Target, the pyrroloquinoline quinone biosynthesis peptide chaperone PqqD from Alphaproteobacteria: MTALRERAVVSLRSVPSLPKHVRIQYDPLRQAFAVLSPEKIFWPNDVSLDILRRCDGRSTVGDIIAGLAADYEAEQEAVATDVIAFLQEWSDKLLVRL

Starting nanobody (VHH): EVQLVESGGGLVQPGGSLRLSCAASGFVLRFYDVHWVRQAPGKGLEWIGRIDTKGTTDYAPSLKSLVTISRDNSKNTLYLQMNSLRAEDTATYYCVRNSRADNDEVFDHWGQGTTVTVSS

Here is the predicted structure of the unmutated complex.
Amino acid sequence: MTALRERAVVSLRSVPSLPKHVRIQYDPLRQAFAVLSPEKIFWPNDVSLDILRRCDGRSTVGDIIAGLAADYEAEQEAVATDVIAFLQEWSDKLLVRL
Amino acid sequence: EVQLVESGGGLVQPGGSLRLSCAASGFVLRFYDVHWVRQAPGKGLEWIGRIDTKGTTDYAPSLKSLVTISRDNSKNTLYLQMNSLRAEDTATYYCVRNSRADNDEVFDHWGQGTTVTVSS
């Protein structure tokens, strides 16, 4: 039983991590962080990077939301909607493991 | 639902100033790079500038001394201040949101635009 057959759905209790084939890497020429995957390079903005860096395989999505809401002084419900949507899209692209 | 609504356009005399607003709803404005673009009658789209998630701004070189982009996070609103307006600044002005889910330079949401007319 080795194939992914179901969409992994983000929940507040999910503990996201980066798959082994995905890396965040600094590019000194662009002075920016890239997300490297086997087929594509992504150039996420700073908030996207902050989300991805918190995907450490130890923090829940709820923890990530609370931390970002505090850091950005933003309303927690709005941050929750944003983070859940971001993580769902990146999980669907196999860039985040839930 | 993600929405961007521009306002503050109108008739202004040459040499005048105007501040445009872009009210965002359905998303946290400061989490996205957001841009102002304009389209003069009968012409293509012209990029004015952007503000990033850190509040750092970047402008088209020809407009750098004439415009200022700012953001009020408590109101979830983006602003464009324009000074020393001339007839060639007559255009419809749009605020646009950069996608975060794809690579750079993909605008995923546009406002309906607000029209500025610079005339005597």

The site lay mainly on target helices, around D46, V47, Y72, V79 and D82, and included the loop residue N45. All structures and binding outcomes came from computation, with nothing measured. Numbering is sequential along each chain and follows no antibody scheme. Every substitution was made in the binder, and each variant was compared with the working design, the best up to that point.

Changing R to T at position 100, in CDR3, had a negative predicted effect. The arginine had rested against target N45 and formed a salt bridge with target D82. Short, uncharged threonine cannot make that bridge, and the variant could not be placed reliably. The starting design was kept.

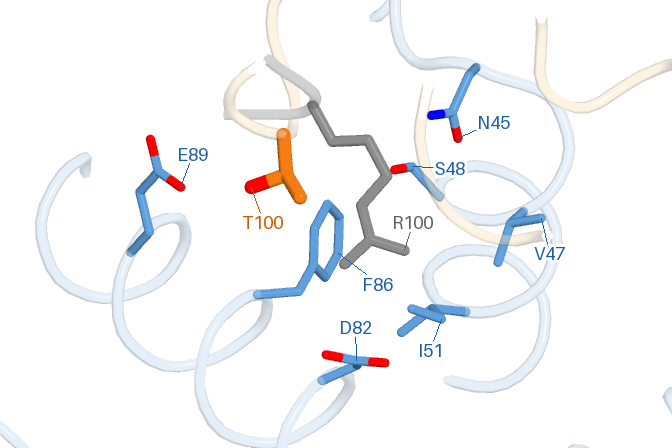
R to T at position 100 near target N45 and D82, with the old side chain gray, the new one orange and target residues blue. Throughout, dashed lines are the polar contacts of just the one model drawn; the description keeps to bonds found in a majority of the models.

For R to M at position 100 together with D to Y at position 104, the predicted effect was positive. M100 gave up the salt bridge but fitted against target V47, S48 and F86, a largely nonpolar patch suited to a flexible hydrophobic chain, and made backbone hydrogen bonds to target N45 and S48. Y104 met target W43, where the aspartate had lacked a steady partner. Binder V28 and Y32 also gained contacts with target D82, and binder A101 with target W90. Neither substitution could be credited alone, and both were carried forward.

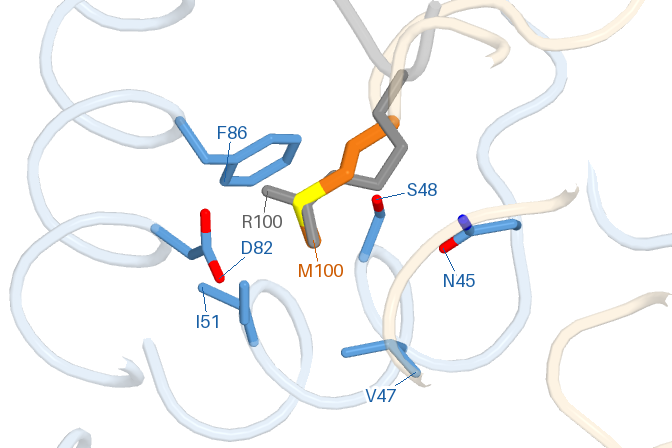
R to M at position 100 near target V47, S48 and F86.

The predicted effect of F to R at position 31 with Y to E at position 32, both in CDR1, was strongly negative. F31 had sat among target V47, Y72, V79 and D82, while Y32 hydrogen-bonded to that aspartate. No convincing complex emerged, plausibly because one charge entered a mostly hydrophobic patch and the other faced a like charge. The pair was dropped.

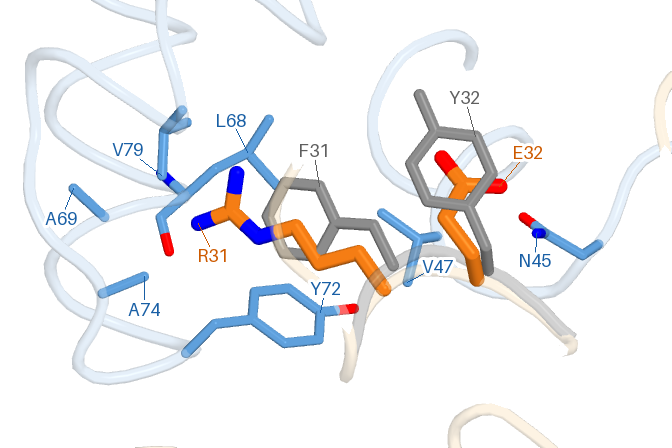
F to R at position 31 and Y to E at position 32, laid onto the earlier design's pose, near target V47, Y72 and V79.

Substituting A to K at position 101 gave a negative predicted effect. Alanine had touched target W90, while lysine also reached target K93 and formed a salt bridge with target E89. These added contacts did not explain the decline, and alanine stayed.

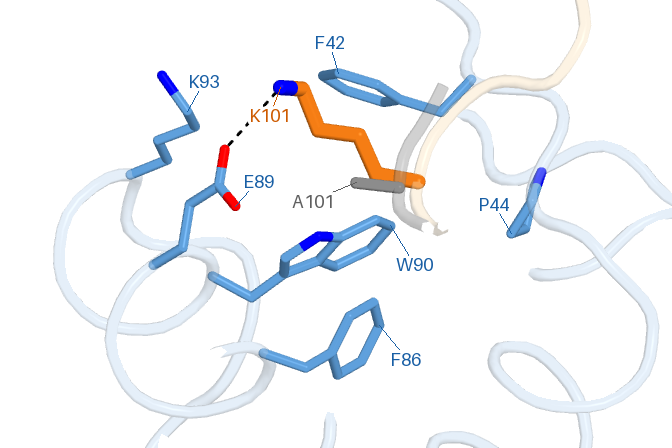
A to K at position 101 near target E89, W90 and K93.

When M to Y at position 100 was combined with A to H at position 101, the predicted effect was strongly negative. The old residues had lain against target V47, S48, F86 and W90, whereas the variant had no dependable placement. The rigid rings may have been too bulky there, though neither could be blamed separately.

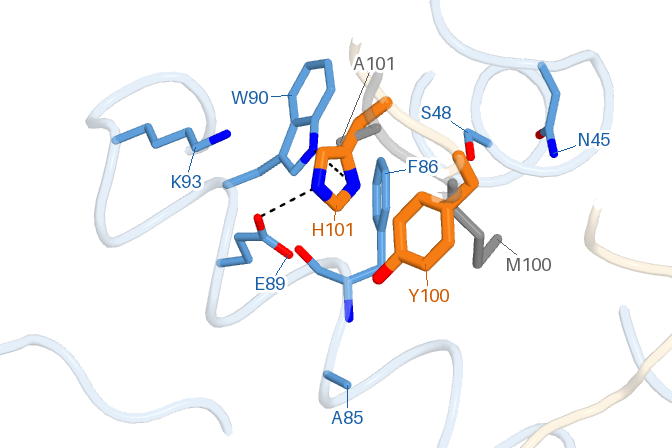
M to Y at position 100 and A to H at position 101 near target S48, F86 and W90.

M to S at position 100 had a strongly negative predicted effect, leaving the binding geometry uncertain. Small, polar serine probably could not cover target V47 and F86 as methionine did, so M100 remained.

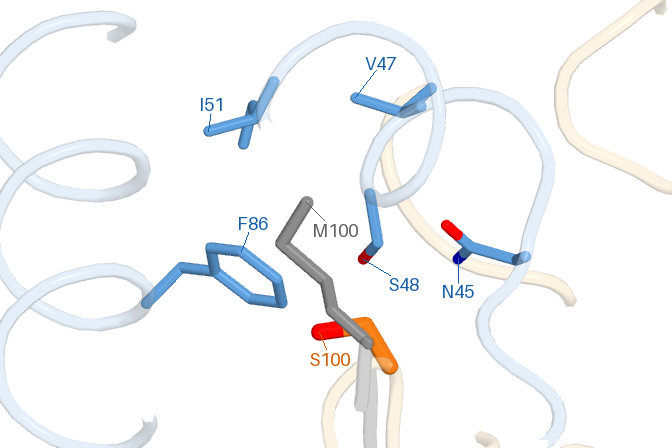
M to S at position 100 near target V47, S48 and F86.

In CDR2, T to N at position 53 produced a negative predicted effect. Threonine had leaned on target N45 and V47, and with asparagine the complex was poorly defined. A compact, branched side chain may fit this spot better than a longer amide. T53 was retained.

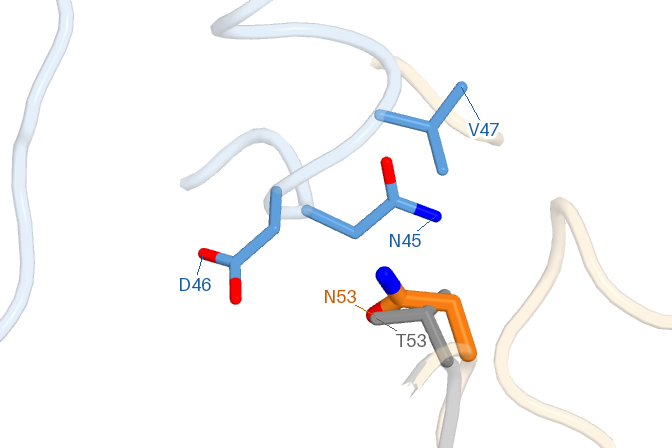
T to N at position 53 near target N45, D46 and V47.

The predicted effect of E to I at position 105 was essentially neutral. Neither residue held a lasting target contact from this CDR3 position, which may explain the tolerance. The working design was unchanged.

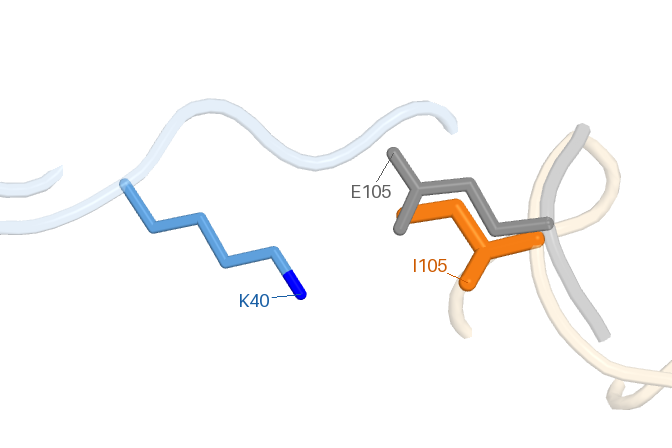
E to I at position 105 with target K40.

With Y to H at position 32, the predicted effect was strongly positive. Like tyrosine, histidine lay against target D82 and hydrogen-bonded to it, but the surrounding contacts shifted. Binder R97 gained a salt bridge to target D82, binder T53 a hydrogen bond to target D46, and binder V28 a contact with target A74. Lost were the contact of T53 with target V47, the salt bridge of binder K54 with target D46, and the backbone bond of M100 with target N45. The smaller ring may have let R97 approach while preserving its own hydrogen bond. This variant became the working design.

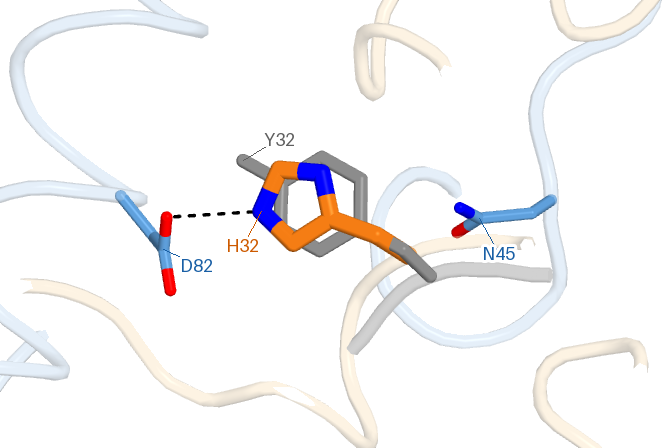
Y to H at position 32 near target N45 and D82.

Changing H to N at position 32 had a strongly negative predicted effect. Asparagine kept no steady hold on the target, and the bridge from binder R97 to target D82 disappeared too. Being small and polar was apparently not enough.

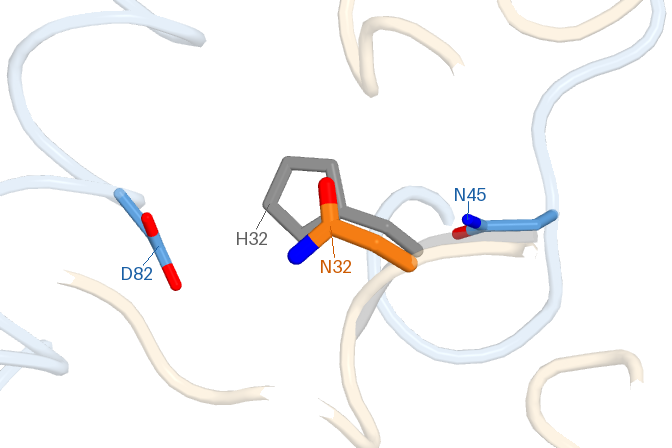
H to N at position 32 near target N45 and D82.

For V to R at position 28, in CDR1, the predicted effect was strongly negative. Valine had nestled against target A74, A78 and V79, with a backbone hydrogen bond to target D82. The variant found no credible fit, perhaps because these small nonpolar residues offer little to a long, charged side chain.

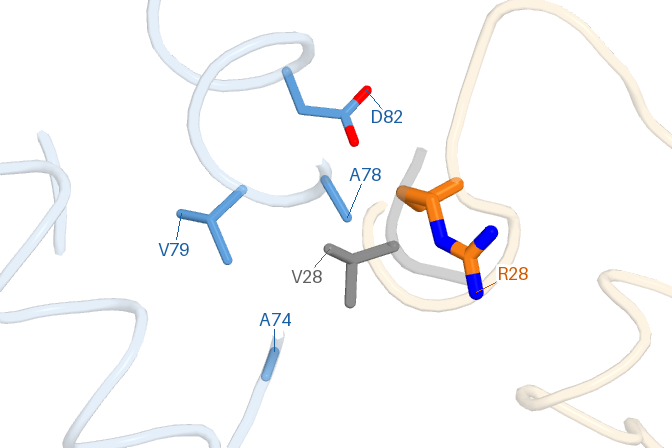
V to R at position 28 near target A74, A78 and V79.

H to D at position 32 gave a strongly negative predicted effect, and the binder's position could not be established. Aspartate removed the hydrogen-bond donor facing target D82 and presumably repelled that carboxylate.

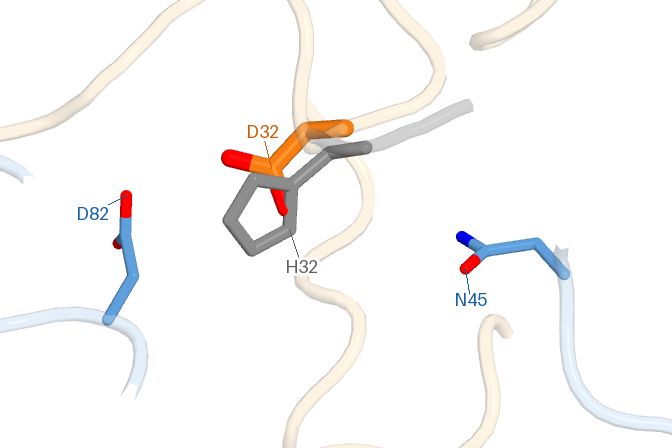
H to D at position 32 near target N45 and D82.

The predicted effect of V to I at position 28 was strongly negative. Isoleucine kept the contacts with target A78, V79 and D82 but lost A74, while binder T53 and A101 picked up nonpolar contacts elsewhere. The site may be too tight for an extra carbon, although the contacts hardly accounted for so large a decline. V28 was kept.

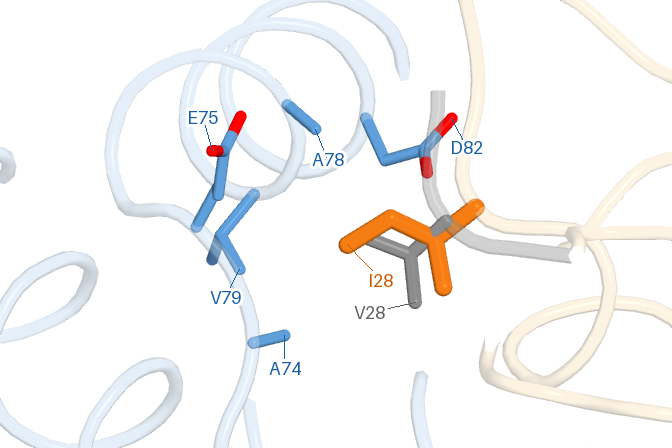
V to I at position 28 near target A74, A78 and V79.

Substituting N to P at position 103 had a positive predicted effect. Asparagine had only grazed target W43 and N45, and proline merely brushed W43, so direct contacts did not explain the gain. Proline restricts the backbone and may have steadied CDR3. It was carried forward.

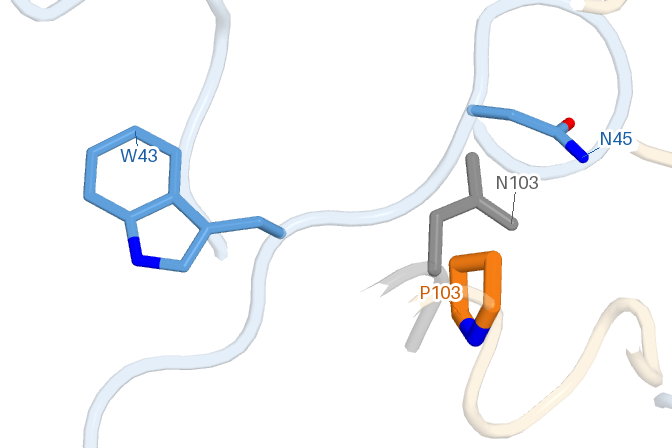
N to P at position 103 near target W43 and N45.

Reverting H to Y at position 32 produced a strongly negative predicted effect. Tyrosine still hydrogen-bonded to target D82, but binder R97 lost its bridge to that residue, binder T53 its bond to target D46, and binder M100 its contact with target V47. Gains elsewhere, including the restored bridge from binder K54 to target D46, did not compensate. This supported the inference that histidine helped through the contacts it allowed around it, and H32 stayed.

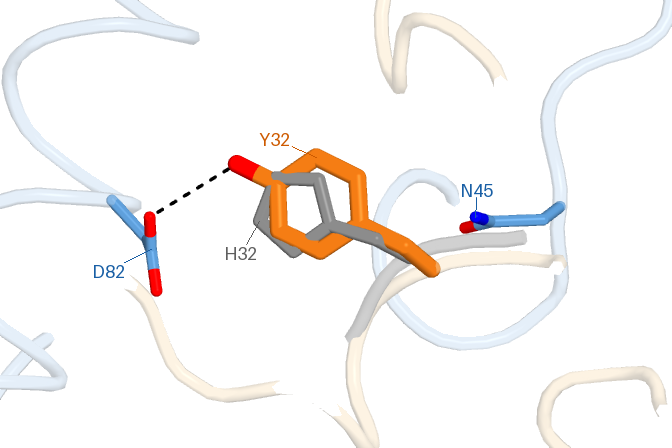
H to Y at position 32 near target N45 and D82.

With V to M at position 34, the predicted effect was strongly negative. Neither residue engaged the target steadily, yet binder M100 lost target F86 while binder P103 settled against target W43. The longer side chain may have disturbed the nanobody's internal packing and shifted its loops. Valine was retained.

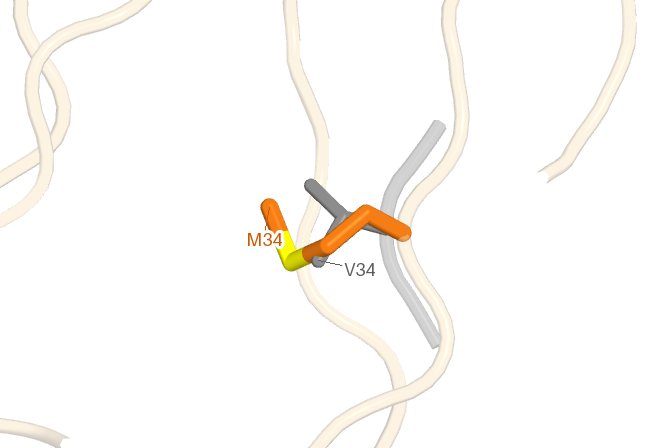
V to M at position 34, with no target residue close enough to be drawn.

F to I at position 31 had a strongly negative predicted effect. Isoleucine still touched target V47, Y72 and D82 but lost V79 and the backbone hydrogen bond to target N45. Binder V28 and T53 also lost their hydrogen bonds, despite some new contacts elsewhere. Filling this patch seemed to require the broad aromatic ring, and F31 remained.

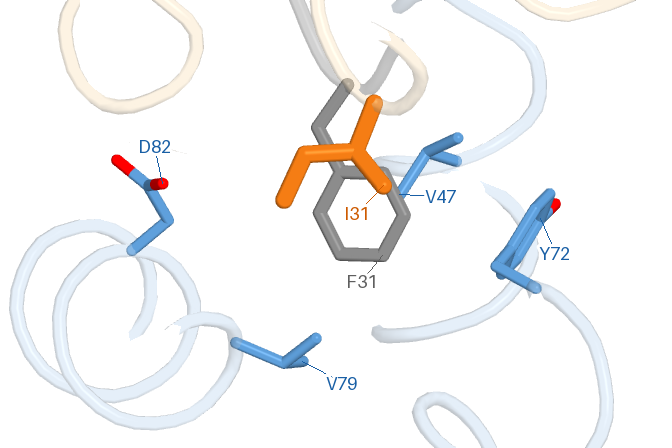
F to I at position 31 near target V47, Y72, V79 and D82.

The best design overall: EVQLVESGGGLVQPGGSLRLSCAASGFVLRFHDVHWVRQAPGKGLEWIGRIDTKGTTDYAPSLKSLVTISRDNSKNTLYLQMNSLRAEDTATYYCVRNSMADPYEVFDHWGQGTTVTVSS

It carried Y to H at position 32, R to M at position 100, N to P at position 103 and D to Y at position 104. Relative to the start, the combined predicted effect was strongly positive, and the interface was modelled with moderate confidence.

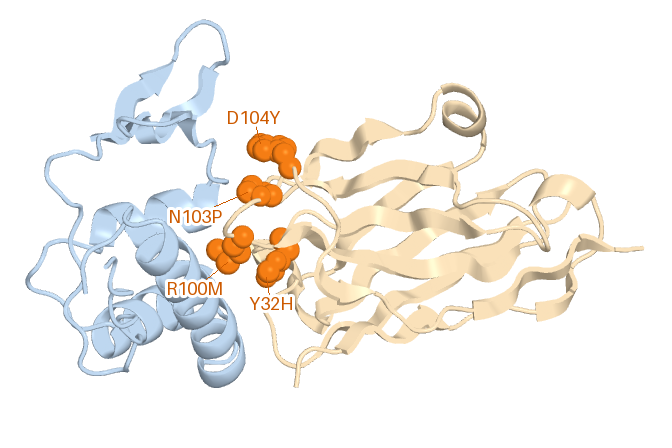
The final complex, with the target pale blue, the binder pale orange and side chains that differ from the start as orange spheres.

The predictions favored a binder that paired closely fitted nonpolar side chains with polar partners for target D82. In CDR1, that meant a small valine at 28 against target A74, A78 and V79, an aromatic phenylalanine at 31 against target V47 and Y72, and a histidine at 32 sharing target D82 with binder R97. In CDR2, a compact threonine at 53 met target N45 and D46. In CDR3, they favored a flexible methionine at 100 over target V47 and F86, a small residue at 101 and proline at 103. Tyrosine at 104 lay against target W43, though its contribution was never isolated. They disfavored arginine or extra bulk at 28, an aliphatic replacement at 31, an acid, amide or larger ring at 32, methionine at 34, asparagine at 53, short polar residues at 100 and lysine at 101.